The starting design was a 117-residue nanobody (VHH) against a YcfA-like protein. Structures and binding changes alike came from a computational model judging predicted interfaces, not from measurements.

Target sequence: MHKLSPVSRRELIRKLRGLGAVGPFQGKRHQYMVRGIDTIIIPNPHHGDEIGVDLLSKILRDGGISREEWFSAD

Starting design: EVQLVESGGGLVQPGRSLTLSCAASGSTVSKDLMGWYRQAPGKQRELVAAIGGPDTGYADSVKGRFTISRDNAKNSIYLQMNSLRPEDTALYYCARFSIKMGGKTYWGQGTQVTVSS

Residues are numbered sequentially along each chain, not by an antibody scheme. The nanobody sat on a largely hydrophobic patch of strands and loops. From its CDRs, Leu33 lay against target Phe25 and Val34, Ala50 and Asp55 against Phe25, Phe97 against Val34 and Thr39, and Ile99 against Tyr32. Asp55 also hydrogen-bonded to the backbone of target Gln26.

From the framework, Leu47 covered target Val22 and Val34, and Trp107 met target Ile37. Binder Tyr37 rested on target Gly36 and Ile37 and hydrogen-bonded to the Gly36 backbone. Each mutant was compared with the parent sequence, the best binder design at that point.

## Mutant 1

G52I/G57M/A59L enlarged three small CDR2 residues. Gly52 had grazed target Phe25, Ala59 target Val22, and Gly57 both. The mutant was predicted to bind much more weakly, and the model could not place it reliably. CDR2 may have lain too close to the target for this much bulk.

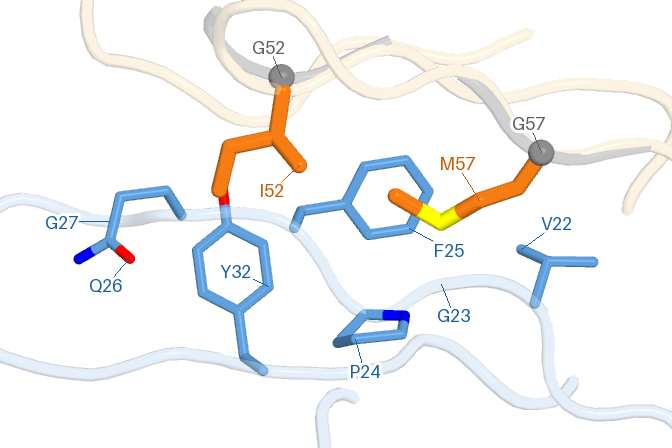
G57M and G52I laid onto the parent's pose near target Val22, Phe25 and Tyr32, with old side chains gray, new ones orange and target residues blue. Each close-up shows one of several predicted models, with close polar atoms joined by dashes; a bond that most other predictions lack is treated as absent in the text.

## Mutant 2

In I51V/G57V, valines replaced Ile51, which brushed target Phe25, and Gly57, beside target Val22 and Phe25. It scored far below the parent sequence, with no dependable pose. A branched residue at 57 could have crowded the target or strained the backbone, though neither mutation was isolated.

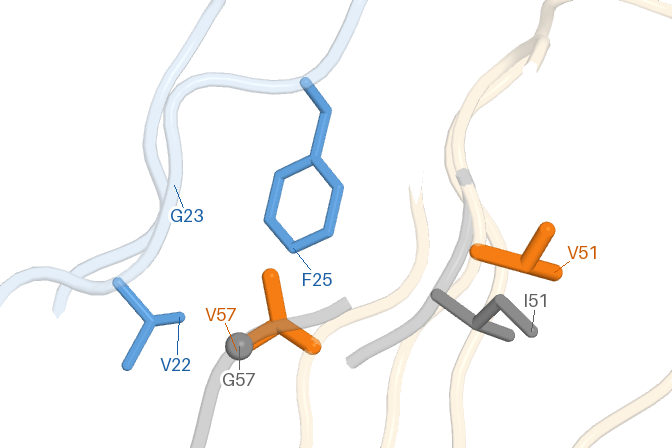
G57V and I51V with target Val22, Gly23 and Phe25.

## Mutant 3

L33I/G57A reshaped the leucine lying on target Phe25 and Val34 and added a methyl group to the glycine near target Val22. This was expected to be a weaker binder. Its placement was uncertain, suggesting that at least one site was sensitive to even modest changes of shape.

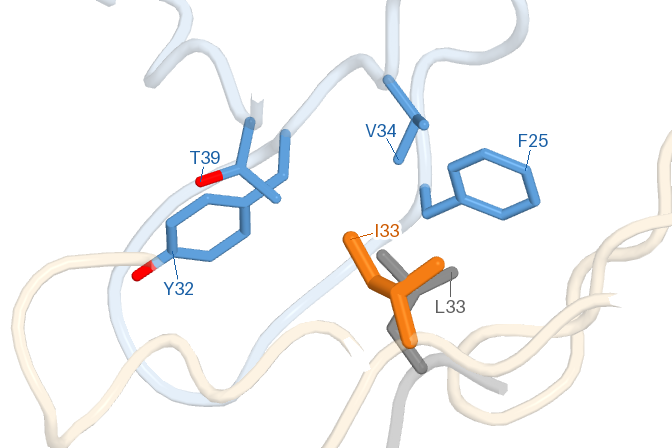
L33I among target Phe25, Tyr32, Val34 and Thr39.

## Mutant 4

D55L/Y58H/F97W replaced Asp55, which met target Phe25 and Gln26, Tyr58, which skimmed target Val22, and Phe97, which covered target Val34 and Thr39. By the model, the mutant was less likely to bind. No clear pose emerged. Leucine cannot supply aspartate's side-chain hydrogen bond, one possible cost among the three changes.

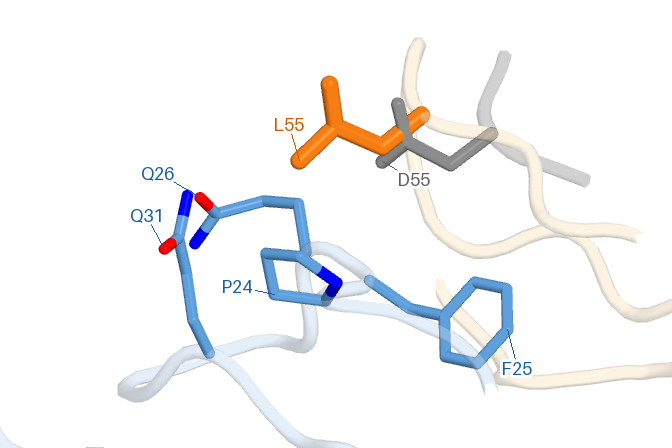
D55L beside target Pro24, Phe25, Gln26 and Gln31.

## Mutant 5

G57N/A59K/K100R put longer polar residues at Gly57 and Ala59, both lightly touching target Val22, and exchanged Lys100, which had no stable partner. Predicted binding was much weaker, and the complex was poorly defined. Crowding at CDR2 seemed a likelier cause than the conservative swap at 100.

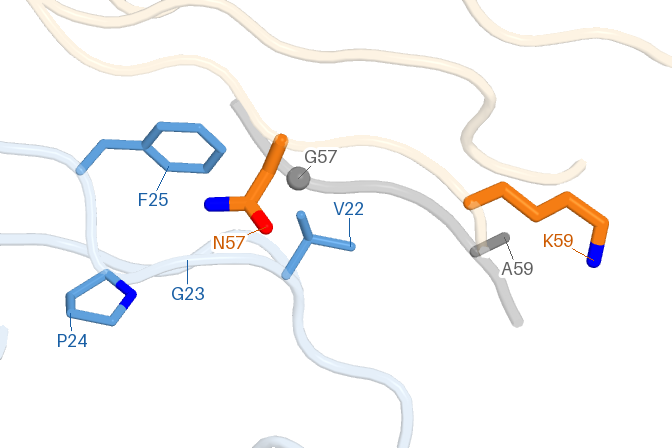
G57N and A59K facing target Val22 through Phe25.

## Mutant 6

G52Y/D55Y/G57Y placed tyrosines at three positions around target Phe25, including the aspartate bonded to target Gln26. The mutant scored far below the parent sequence and could not be positioned with confidence. Three large rings probably overfilled the space while sacrificing the aspartate's hydrogen bond.

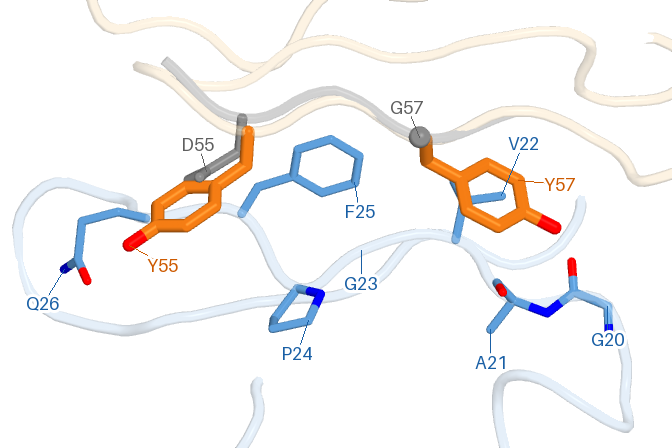
D55Y and G57Y laid onto the parent's pose, along target Gly20 through Gln26.

## Mutant 7

G52V/Y58W enlarged two residues with only glancing contacts, Gly52 to target Phe25 and Tyr58 to target Val22. The model expected a much weaker binder. Without a trustworthy pose, the contacts could not explain why, although losing glycine's flexibility may have altered the loop.

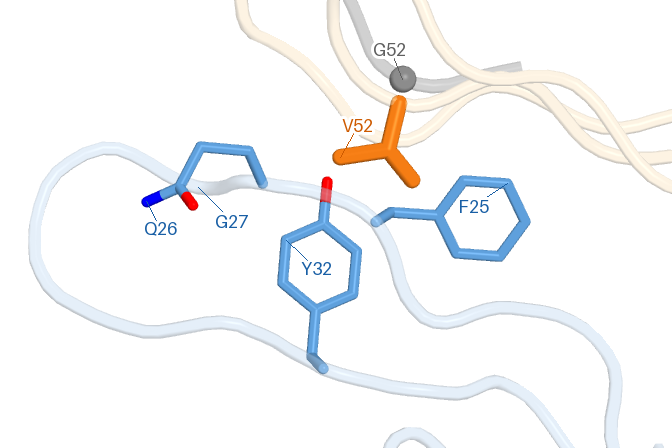
G52V laid onto the parent's pose, near target Phe25, Gln26, Gly27 and Tyr32.

## Mutant 8

L33D/G57Q/F97Y made three positions more polar. Leu33 and Phe97 had shared target Val34, and Gly57 had bordered target Val22 and Phe25. The mutant was far less likely to bind, by the model, and had no settled pose. Burying a charge at 33 would plausibly be costly, but glutamine at 57 could also have been responsible.

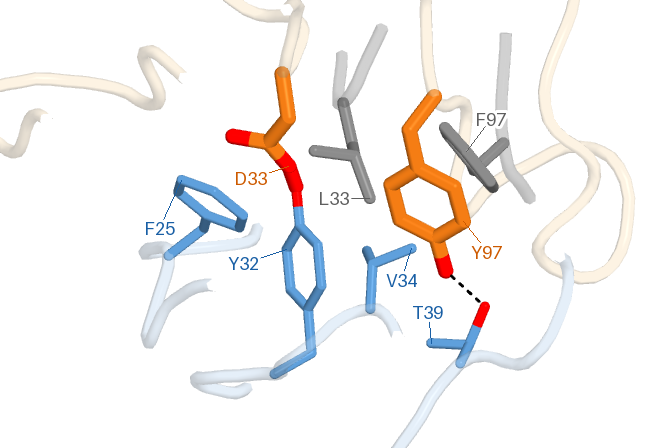
F97Y and L33D with target Phe25, Tyr32, Val34 and Thr39.

## Mutant 9

M101K changed a CDR3 methionine that made no consistent contact with the target. The mutant was predicted to bind more tightly and became the parent sequence. Lys101 found no steady partner either, so the contacts did not explain the gain.

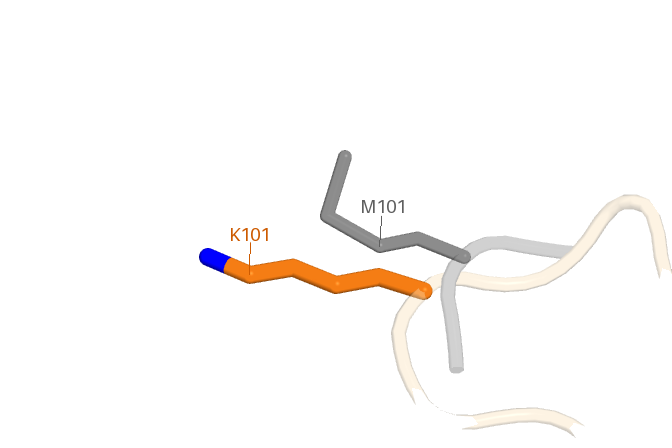
M101K, with no target residue near enough to be drawn.

## Mutant 10

L33V/F97S/S98T shortened Leu33 and Phe97, both on target Val34, and replaced Ser98, whose backbone hydrogen-bonded to target Thr39. It scored far below the new parent sequence. No reliable pose was found, perhaps because shrinking two hydrophobic side chains together left target Val34 poorly covered.

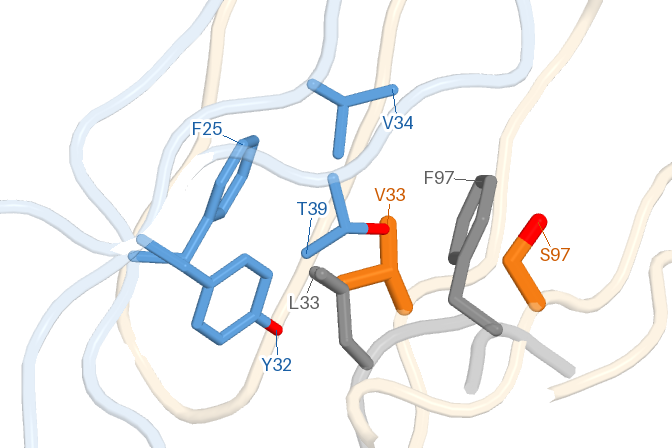
L33V and F97S near target Phe25, Tyr32, Val34 and Thr39.

## Mutant 11

G52F put an aromatic ring where glycine had only grazed target Phe25 and Gln26. The mutant was predicted to bind more weakly. Phe52 nevertheless lay against target Phe25, Gln26, Gly27 and Tyr32. Elsewhere, binder Lys101 came close to target Lys58, and repulsion between them may have outweighed the added packing.

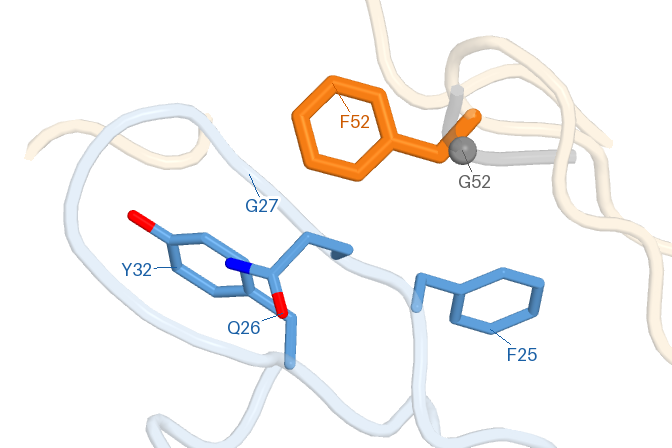
G52F with target Phe25, Gln26, Gly27 and Tyr32.

## Mutant 12

D32H/G52F paired the same mutation beside target Phe25 with a change at binder Asp32, a CDR1 residue without a lasting target contact. This was expected to be a stronger binder, and both mutations were carried forward.

Phe52 made the same contacts as in mutant 11, while His32 made no steady ones. The comparison credited D32H, at least alongside Phe52. Its effect was presumably indirect, through charge or loop conformation.

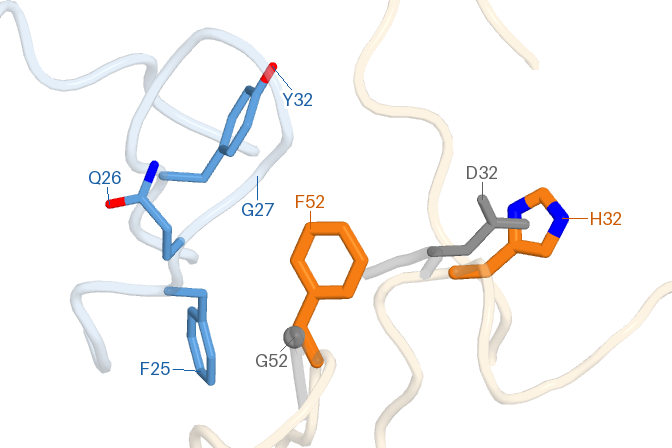
G52F and D32H with target Phe25, Gln26, Gly27 and Tyr32.

## Mutant 13

D55T/Y58S altered the aspartate that met target Phe25 and Gln26 and the tyrosine at the edge of target Val22. It scored below the parent sequence. Thr55 stayed against Phe25 and Ser58 still brushed Val22, but the hydrogen bond to the Gln26 backbone was gone. That loss was the likeliest cause, though Y58S may have contributed.

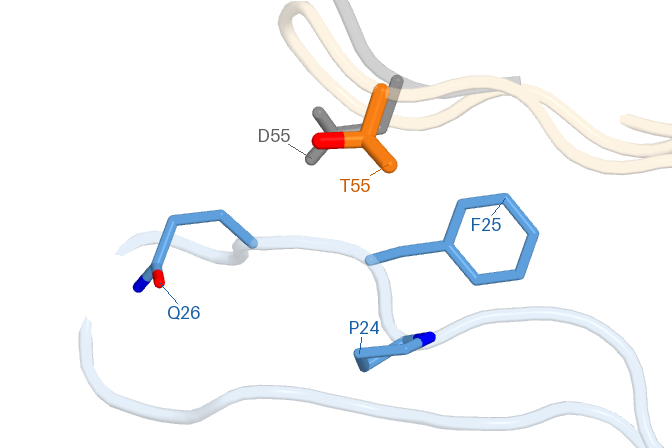
D55T beside target Pro24, Phe25 and Gln26.

## Mutant 14

L33T/F97M/I99Y changed Leu33, on target Phe25 and Val34, Phe97, on target Val34, and Ile99, on target Tyr32. Predicted binding was about the same, so the parent sequence stayed.

Thr33 hydrogen-bonded to target Tyr32 and Met97 kept the Val34 contact. Tyr99 only skimmed target Thr39, and Phe52 lost its packing against target Gly27. The new hydrogen bond may have offset the reduced packing.

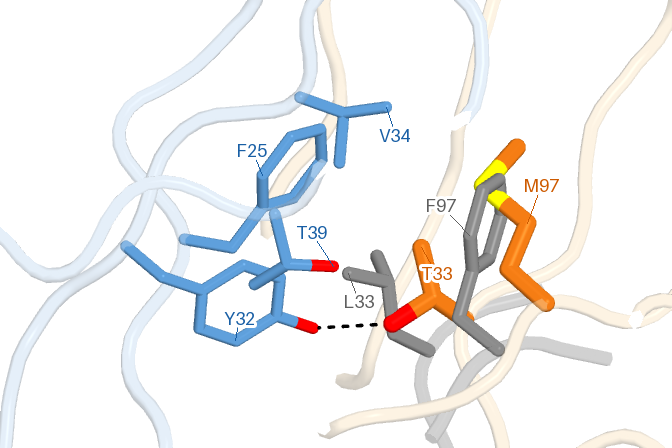
L33T and F97M among target Phe25, Tyr32, Val34 and Thr39.

## Mutant 15

F52D/T56I/F97L replaced Phe52, spread over target Phe25 through Gly27 and Tyr32, Thr56, which grazed target Phe25, and Phe97, on target Val34. The mutant scored above the parent sequence and took its place.

Asp52 hydrogen-bonded to target Tyr32. Ile56 touched target Phe25 only lightly, as Leu97 did target Val34, Gly36 and Ile37. Binder Leu33 traded target Phe25 for Tyr32, and Ile99 gained a backbone hydrogen bond to target Thr39. The new bonds may have been worth more than the aromatic packing, but no single mutation could be credited.

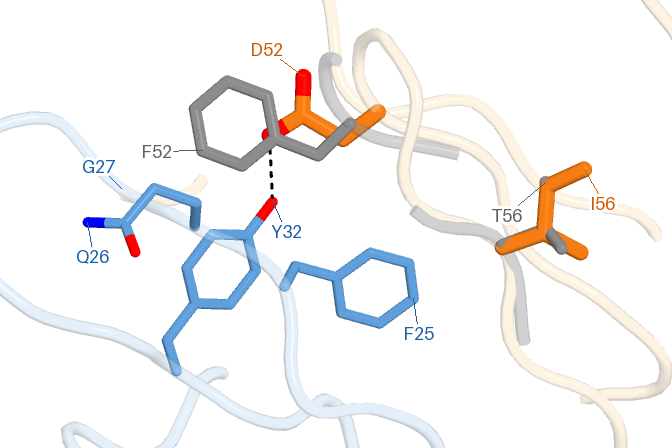
F52D and T56I near target Phe25, Gln26, Gly27 and Tyr32.

## Mutant 16

D52R reversed the charge of the residue bonded to target Tyr32. The mutant scored about level with the parent sequence and was not kept. Arg52 merely brushed target Phe25, Gln26 and Tyr32, while binder Leu33 left target Tyr32 and Val34 for Phe25. Neither the negative charge at 52 nor its hydrogen bond appeared essential.

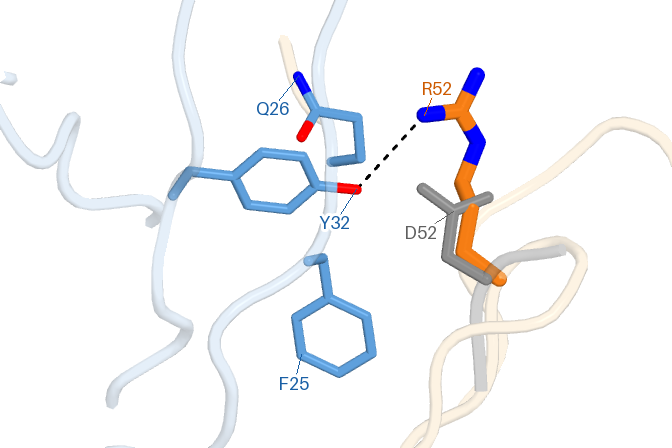
D52R with target Phe25, Gln26 and Tyr32.

## Mutant 17

I99P put proline where isoleucine lay on target Tyr32 and made a backbone hydrogen bond to target Thr39. Expected binding was essentially unchanged, and the parent sequence stood. Pro99 kept both contacts, which suggested that the bond used its carbonyl, since proline lacks an amide hydrogen. Binder Asp52 gained packing against target Phe25, while Leu33 lost target Val34.

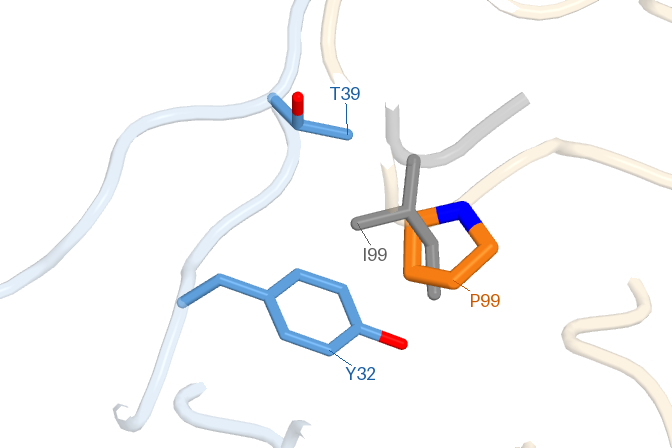
I99P beside target Tyr32 and Thr39.

## Mutant 18

L33W/I51T/I99M changed Leu33, against target Tyr32 and Val34, Ile51, just reaching target Phe25, and Ile99, at target Tyr32 and Thr39. The mutant was predicted to bind much more weakly and had no convincing pose. Tryptophan may have been too large for position 33, or threonine at 51 may have loosened the support for CDR2.

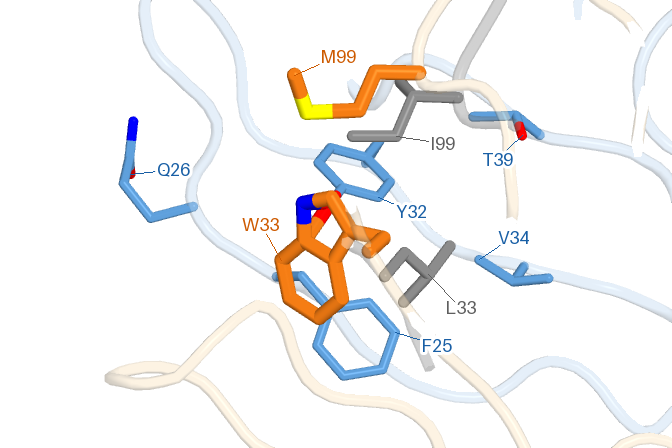
L33W and I99M with target Phe25, Tyr32, Val34 and Thr39.

## Mutant 19

G57N changed only the glycine that skirted target Val22, Gly23 and Phe25. By the model, the mutant was far less likely to bind.

Asn57 lay against target Phe25 and hydrogen-bonded to Tyr32 and the Gln26 backbone, but the nanobody had shifted. Binder Arg45, Leu47 and Asp52 picked up target Ile37, Phe25 and Gly27, respectively. Meanwhile Leu33 lost target Val34, and binder Tyr37 lost both its hydrogen bond and its packing with target Gly36. Making room for a side chain at 57 apparently cost more than the new contacts returned.

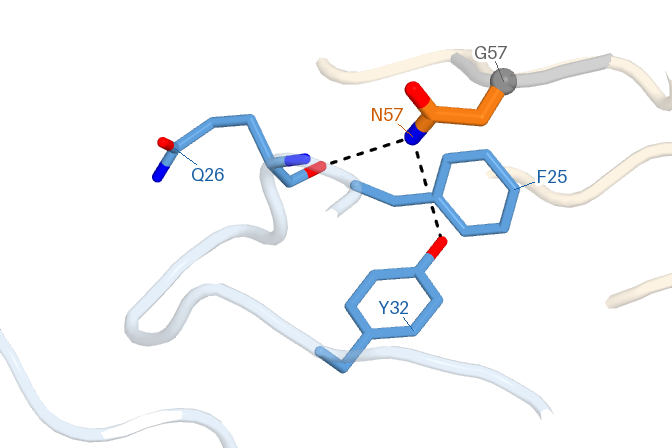
G57N, with the parent laid onto the new pose, near target Phe25, Gln26 and Tyr32.

## The best design and what the target favored

Mutant 15 was the best overall, carrying D32H/G52D/T56I/F97L/M101K relative to the start. It was predicted to bind much more tightly than the starting design, with moderate confidence in the modelled interface.

Final design: EVQLVESGGGLVQPGRSLTLSCAASGSTVSKHLMGWYRQAPGKQRELVAAIDGPDIGYADSVKGRFTISRDNAKNSIYLQMNSLRPEDTALYYCARLSIKKGGKTYWGQGTQVTVSS

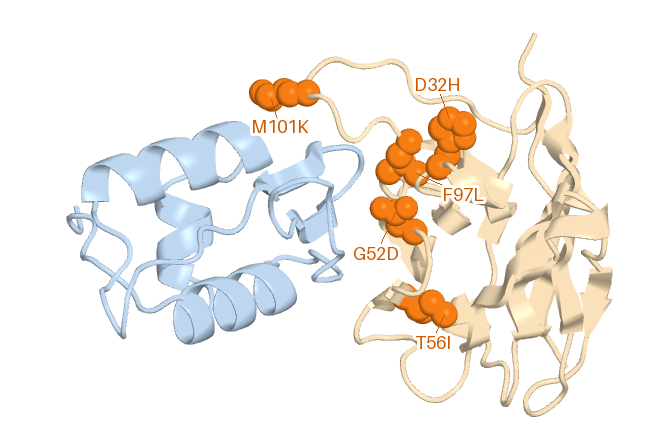
The whole final complex, with the target pale blue, the binder pale orange and side chains that differ from the start as orange spheres.

The predictions favored hydrophobic cover over target Val22, Phe25, Tyr32, Val34 and Ile37, supplied by binder Leu33, Tyr37, Leu47, Ala50, Ile99 and Trp107. Hydrogen bonds ran from binder Tyr37 and Asp55 to the target backbone, from Asp52 to target Tyr32, and from the Ile99 backbone to target Thr39. The framework residues and Ala50 were never varied, so their importance rested on the modelled contacts alone.

The clearest preference was for glycine at binder position 57. Every mutant that replaced it scored lower, although only asparagine was tested alone. Aspartate was favored at 55, and a moderately sized, uncharged residue at 33, where leucine served and threonine held level in one combination. Other sites were more permissive in suitable backgrounds: 52 accepted aspartate, arginine or phenylalanine, 97 took leucine, methionine or phenylalanine, and 99 took proline as readily as isoleucine. Binder His32 and Lys101 helped without steady contacts.

The predictions disfavored enlarging several CDR2 residues at once, giving up the Asp55 hydrogen bond, and combinations that made position 33 charged or very large. Extra contacts did not raise predicted binding when they came with a shift that pulled the binder away from target Val34 and Gly36.